A methionine on one strand of the target, a T9SS type A sorting domain-containing protein from Chitinophagaceae, offers a flexible, nonpolar side chain for a binder to cover. The binder here is an 89-residue miniprotein. Every structure and every effect on binding below comes from computation, not experiment.

Target sequence: MLDHVLNYPNPFTTRTTFWFDHNRPGQELQVNISIYTVTGKLVKTLRSTIISPGTRSNEVEWNGRDEYGSKIGRGVYIYRLSVRTSDGQQAHKMEKLYIL

Starting binder: DNYKEPRKVKDKDGETEVVLSKKQVKKLIKSKKIPEWFKEMLELMLEELGDSAKRFNVAPFLVAFLQEDLGVPVTPENIDLDFVKSLIQ

Backbone model:
Amino acid sequence: MLDHVLNYPNPFTTRTTFWFDHNRPGQELQVNISIYTVTGKLVKTLRSTIISPGTRSNEVEWNGRDEYGSKIGRGVYIYRLSVRTSDGQQAHKMEKLYIL
Amino acid sequence: DNYKEPRKVKDKDGETEVVLSKKQVKKLIKSKKIPEWFKEMLELMLEELGDSAKRFNVAPFLVAFLQEDLGVPVTPENIDLDFVKSLIQ
Repeated sequence: MLDHVLNYPNPFTTRTTFWFDHNRPGQELQVNISIYTVTGKLVKTLRSTIISPGTRSNEVEWNGRDEYGSKIGRGVYIYRLSVRTSDGQQAHKMEKLYIL
Repeated sequence: DNYKEPRKVKDKDGETEVVLSKKQVKKLIKSKKIPEWFKEMLELMLEELGDSAKRFNVAPFLVAFLQEDLGVPVTPENIDLDFVKSLIQ
């Protein structure tokens, strides 16, 4: 259901956009992206509801700031991108990103 | 530190962590019971934290694993430590 999860640009300085492929064109998708330090601390959760007319989404952007609005440090971070369909099916992928 | 078993702790913000030693993380990486993405994230954690790190919070990876395999939402607070032990045996 979920494939080719990445963020671009990666590495990034100011902002990045999350991309993923899916097989639910025209359905409402609940997208959650949780971003963690490599020590496992939650930095930011991005939540979006989208309707993707094709099989690829690029609608969620992140500016590299934590929940308090502070720019976080350079380095490697881990994120979990989760997609839930309107019929209750769900998939996720864990990936890494790099901030300059 | 010399923790022989997985354990739960609270961080400074009151969030529950599931903490493994470096040895336990290395055992988990070799486990036949977890998916490859989980092993890859554990390897990244070891690589980025370096030689001085002694405590490894794996709760986010356990939550993702349990939800994917079991289809049941869990929280770090609800994770069964005996299940975690079974993964690293």

That methionine is target M94. At the outset, W37, M41, L44, E48 and L49 on the binder's helix 2 lie across it and target I78, K96, V76 and V38. Binder N57 and P60 meet the target around Y36 and G40. Each step mutates the parent sequence, meaning the best design so far, and all mutations are in the binder.

The first step, K12E+Q67Y, changes a loop lysine and a helix 3 glutamine, neither in steady contact with the target. Next to the parent sequence, the variant is predicted to bind worse. It cannot be placed reliably on the target, and the contacts do not explain why.

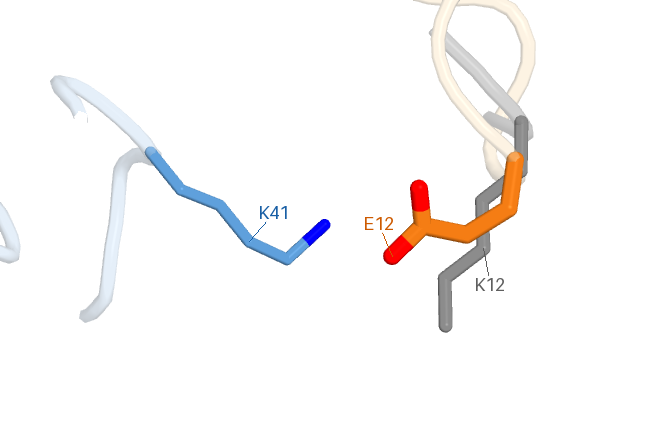
K12E near target K41, with the old side chain gray, the new one orange and target residues blue. These views use one predicted model apiece and draw its polar contacts as dashes; the description keeps to bonds found in a majority of the models.

F61Y adds a hydroxyl to a helix 3 ring that has no lasting target contact. Following this mutation, the modelled complex shows impaired binding. The binder's position becomes uncertain, with no lost side-chain contact to account for it.

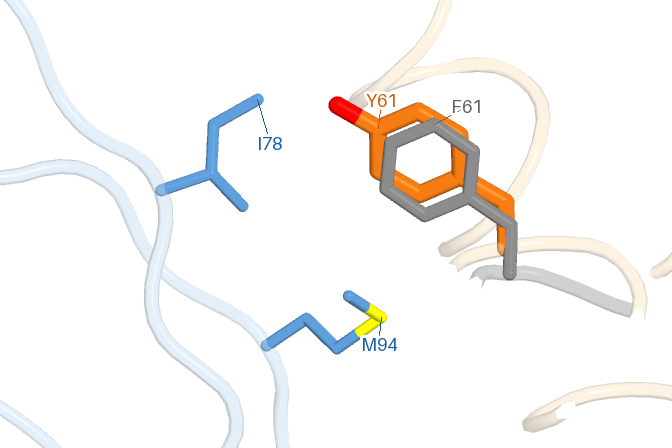
F61Y with target I78 and M94.

M45V+Q67N shortens a helix 2 methionine that grazes target V38, T39 and G40, along with the noncontacting Q67. Given these mutations, the variant is expected to surpass the parent sequence, and it takes over that role. V45 brushes target V38 and I78, while N67 stays clear of the target. Such light contacts leave the gain unexplained, and neither mutation can be credited alone.

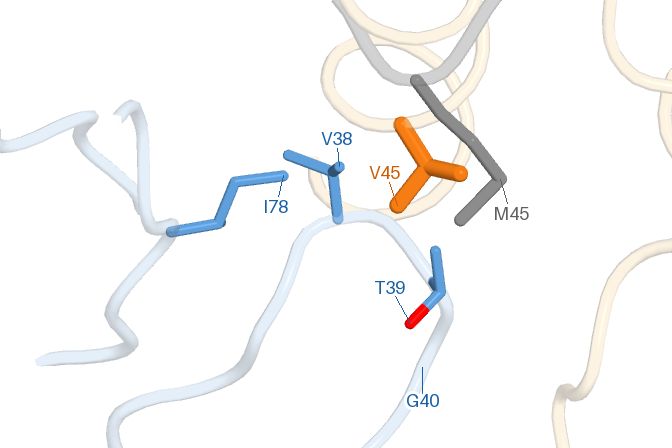
M45V with target V38, T39, G40 and I78.

E40R+L44Q alters two helix 2 residues: E40 rests on target M94, and L44 covers target I78, M94, E95 and K96. The predicted effect is strongly unfavorable for binding. No dependable binding arrangement emerges. A polar amide may be a poor cover for this largely nonpolar patch, though the charge reversal could also contribute.

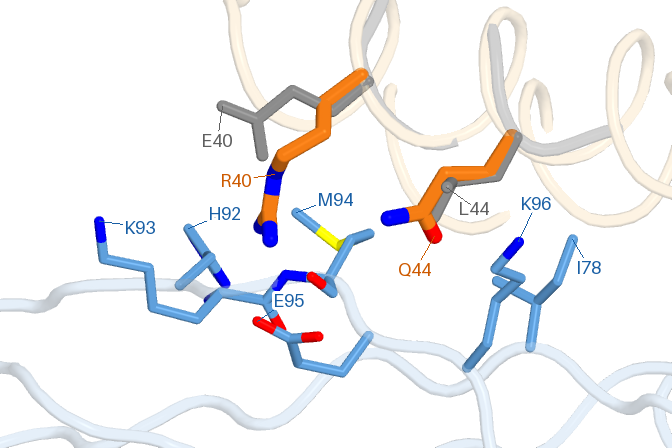
L44Q and E40R, overlaid on the earlier design's pose, with target I78, M94, E95 and K96.

M41Q replaces the helix 2 methionine nestled against target Y36, I78 and M94. Compared with the parent sequence, the variant is predicted to bind far worse. The model cannot settle on a placement. Glutamine is similar in length, so the likely problem is burying a polar group among hydrophobic side chains.

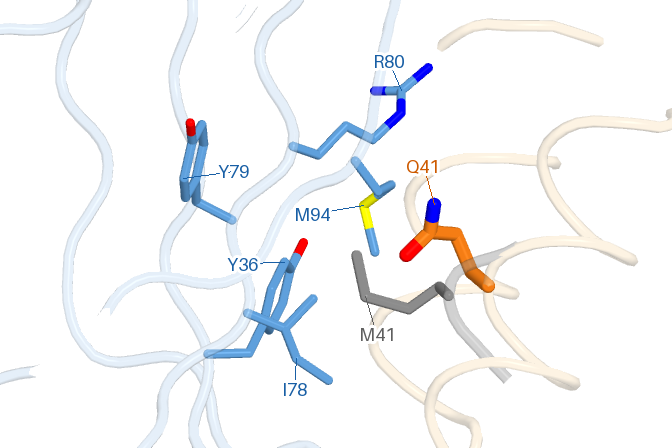
M41Q with target Y36, I78 and M94.

W37L removes the helix 2 tryptophan that spans target R80, H92 and M94. After this mutation, computed binding is severely impaired. The complex is no longer well defined. Leucine is hydrophobic too, but probably lacks the broad, flat face needed to cover arginine, histidine and methionine together.

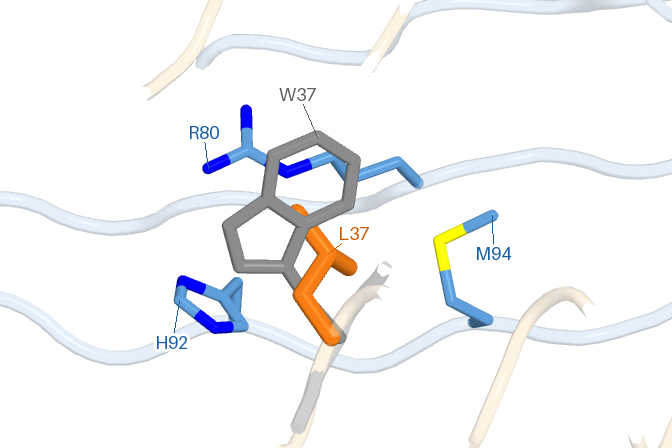
W37L with target R80, H92 and M94.

N57F changes a loop asparagine that hydrogen-bonds to the backbone of target G40. The variant is expected to fall far short of the parent sequence. It finds no reliable position on the target. A phenyl ring cannot make that hydrogen bond, and its bulk may also crowd the target loop.

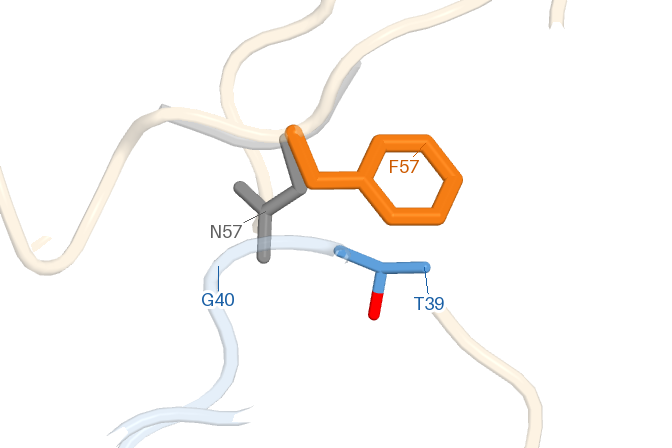
N57F with target T39 and G40.

In E48R+A64G, the helix 2 glutamate lies against target V38, V76 and K96 and forms a salt bridge with the lysine, while the helix 3 alanine only skims target Y36 and R80. The computed effect is unfavorable for binding. The docking becomes uncertain. Arginine would put like charges together, and glycine may loosen the helix, so either could be responsible.

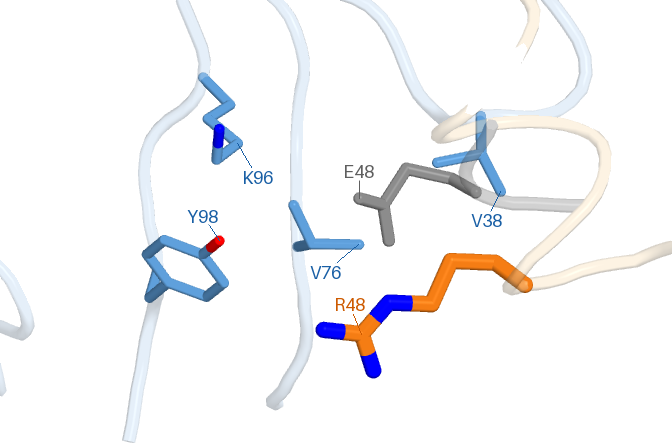
E48R with target V38, V76 and K96.

L44M+V45Q changes the leucine over target I78, M94, E95 and K96 and the valine lightly touching target V38 and I78. Next to the parent sequence, the variant is predicted to bind far better, and both mutations are carried forward. M44 keeps the leucine's partners, and Q45 gains a hydrogen bond to the backbone of target V38. A flexible nonpolar chain may fit the patch more closely while the amide secures the adjoining loop, but their shares are not separated.

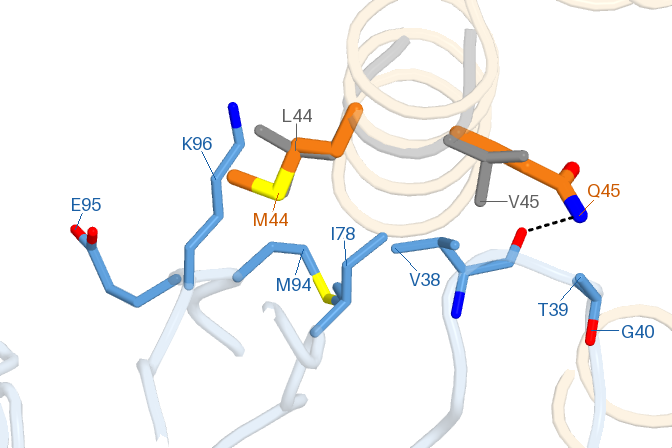
L44M and V45Q with target V38, I78, M94, E95 and K96.

E47D+E48R alters both helix 2 glutamates that form salt bridges with target K96; E48 also leans on target V38 and V76. Following these mutations, the modelled complex shows greatly impaired binding. No trustworthy pose is found. Aspartate has less reach and arginine would repel the lysine, so both bridges are plausibly disrupted.

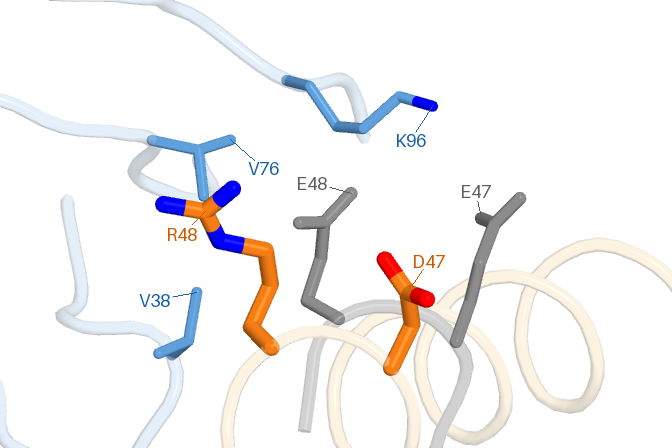
E48R and E47D with target V38, V76 and K96.

P60A replaces a helix 3 proline that sits against target Y36 and G40. The variant is expected to outperform the parent sequence, and it becomes the new one. A60 retains only the Y36 contact, and binder N57 loses its hydrogen bond to target G40, which is evidently dispensable here. The contacts do not explain the gain, though alanine may let the helix settle more comfortably.

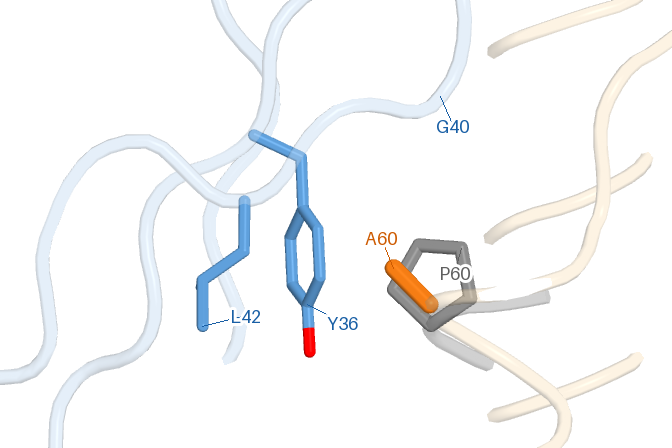
P60A with target Y36, G40 and L42.

E40A trims the glutamate resting on target M94. The predicted effect on binding is about neutral, so the parent sequence stays. A40 still touches M94, and binder M41 picks up target Y79. The contact seems to need only the base of the side chain, not its charge.

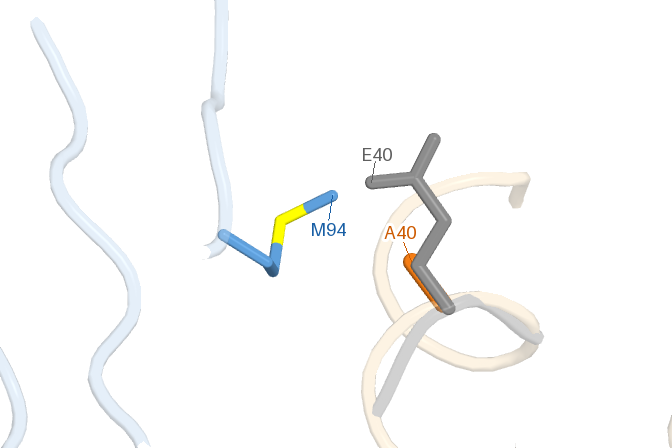
E40A with target M94.

Q45L replaces the glutamine bonded to the backbone of target V38. Relative to the parent sequence, the variant is predicted to bind worse. L45 presses against V38, binder F61 gains contact with target G40, and binder D69 forms a salt bridge with target R80. These additions apparently do not make up for the lost hydrogen bond, which suggests that glutamine earns its place.

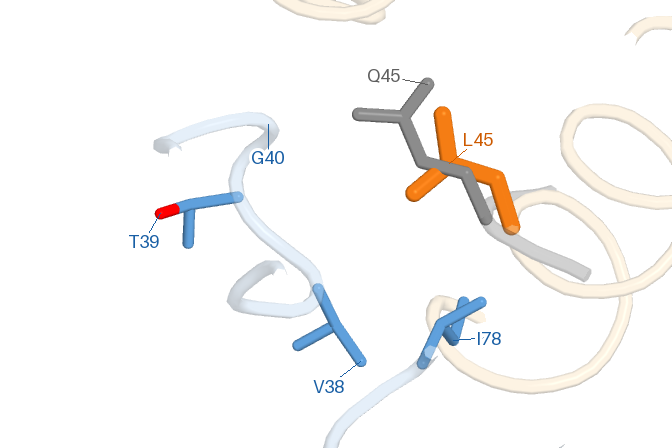
Q45L with target V38, T39, G40 and I78.

M41I puts a branched side chain where methionine meets target Y36, I78 and M94. With this mutation, modelled binding is essentially unchanged, and it is not kept. I41 holds the same partners. Binder N57 hydrogen-bonds to the backbone of target T39, binder A60 makes a backbone hydrogen bond with target G40 and touches target K41, and binder W37 loses target H92. Set beside M41Q, this suggests that nonpolar character matters more than exact shape.

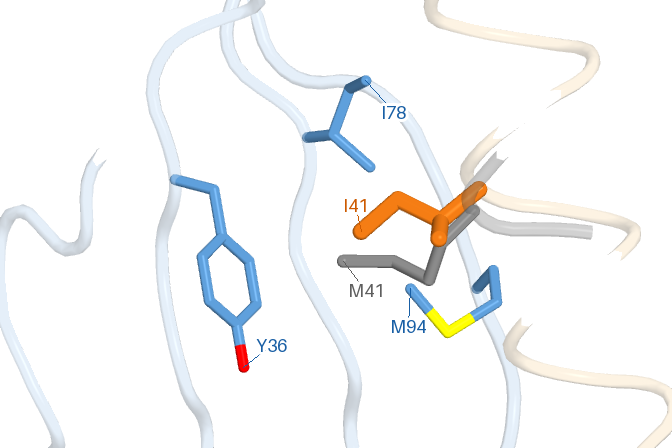
M41I with target Y36, I78 and M94.

F61Y returns in a parent sequence whose F61 now lies against target Y36. The variant is expected to surpass that sequence and replaces it. Y61 keeps the Y36 contact, and D11 on the binder's first strand now touches target K41. The same mutation was unfavorable when the ring had no steady partner, so its value probably depends on how the intervening mutations position it. No specific role for the hydroxyl is evident.

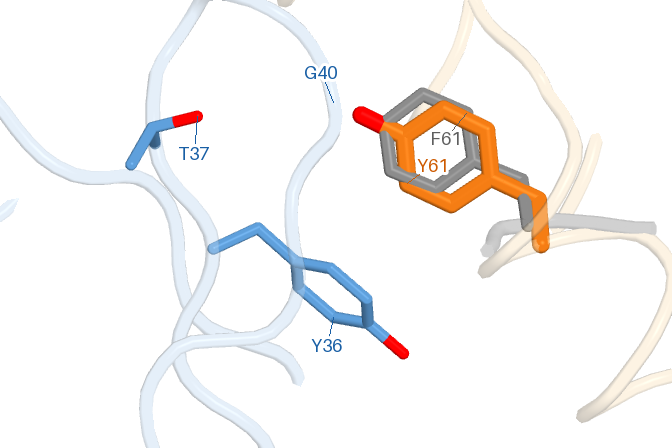
F61Y with target Y36, T37 and G40.

W37L+E47Y changes the tryptophan over target R80, H92 and M94 and a glutamate paired with target K96. The computed effect is strongly unfavorable for binding. The binder has no clear seat on the target. W37L alone did the same earlier and may suffice here, leaving the cost of the tyrosine unknown.

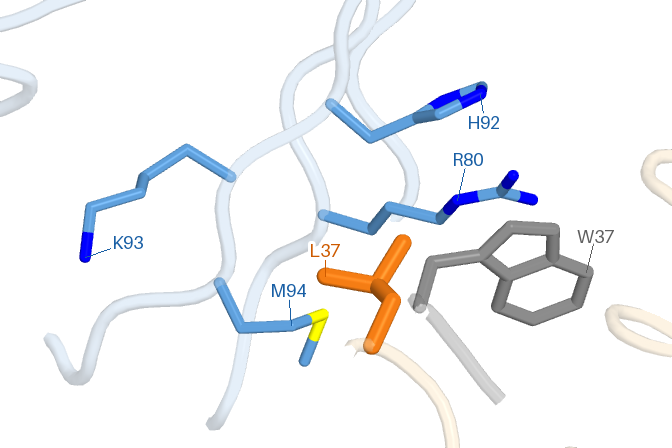
W37L with target R80, H92 and M94.

L49S swaps the helix 2 leucine touching target V38 for a small polar residue. Next to the parent sequence, the variant is predicted to bind far worse. S49 makes no steady target contact, and binder D11 and E17 lose their salt bridges to target K41. The leucine probably both covers the valine and helps hold the binder's strands in position.

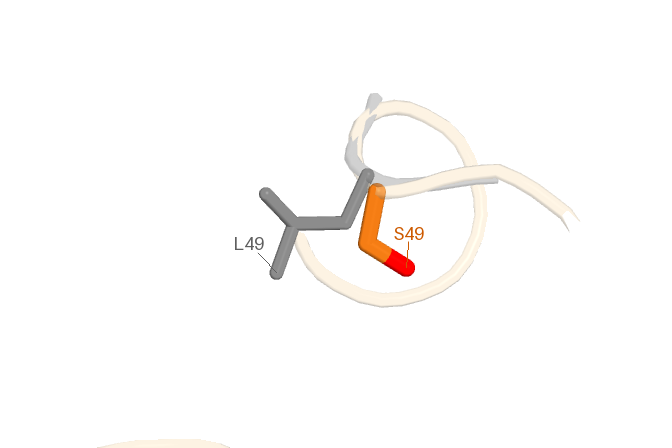
L49S, with the old binder overlaid on the new pose and no target residue near enough to draw.

Q45A+E48Y changes the glutamine bonded to the backbone of target V38 and the glutamate that touches V38 and pairs with target K96. Following these mutations, the modelled complex shows sharply impaired binding. A45 only grazes target V38 and I78, while Y48 lies on target V38 and V76. Losing both a hydrogen bond and a salt bridge likely outweighs what the ring adds.

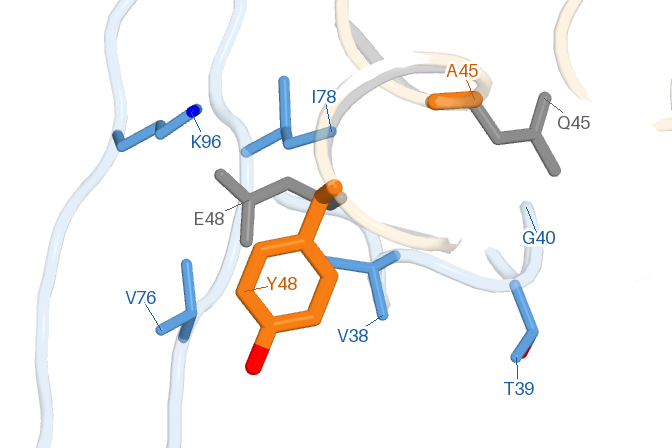
E48Y and Q45A with target V38, V76, I78 and K96.

E17V removes a glutamate on the binder's second strand that forms a salt bridge with target K41. The variant is expected to roughly equal the parent sequence, which is retained. V17 has no steady target contact. Binder D11 also leaves K41 and Q45 loses its hydrogen bond, but binder D13 now pairs with the lysine. Nearby acids seem able to stand in for one another, and the Q45 bond is apparently not essential in every setting.

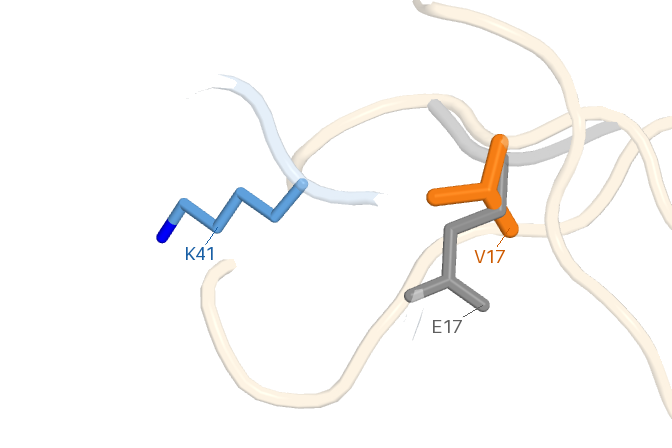
E17V with target K41.

The best design overall carries L44M+M45Q+P60A+F61Y+Q67N. It is predicted to bind far better than the starting binder, with a confidently modelled interface.

Final binder: DNYKEPRKVKDKDGETEVVLSKKQVKKLIKSKKIPEWFKEMLEMQLEELGDSAKRFNVAAYLVAFLNEDLGVPVTPENIDLDFVKSLIQ

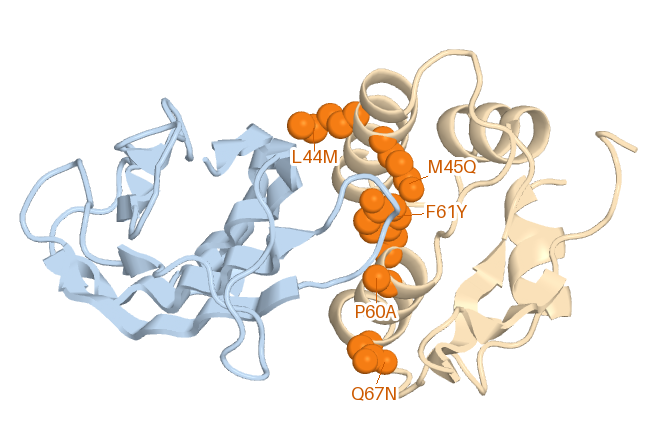
The whole final complex, with the target pale blue, the binder pale orange and side chains that differ from the start as orange spheres.

The predictions favor a hydrophobic stripe along binder helix 2, laid over target I78 and M94 and reaching V38. It needs tryptophan at binder position 37 to span target R80, H92 and M94, methionine or isoleucine at 41, and leucine at 49. Methionine at 44 does well alongside glutamine at 45, which can bond to the backbone of target V38. On helix 3, alanine at 60 and, in this setting, tyrosine at 61 suit target Y36.

Around that core, the favored design answers the target's positive charges with acids: binder E47 and E48 for target K96, binder E68 for target R80, and binder D11 and E17 for target K41, although E17 is replaceable. Binder position 40 tolerates alanine. The predictions argue against polar residues at binder positions 41 and 49, leucine at 37 or 45, and phenylalanine at 57. Glutamine at 44 and replacements for E48 also look risky, though they appear only in combination with other mutations.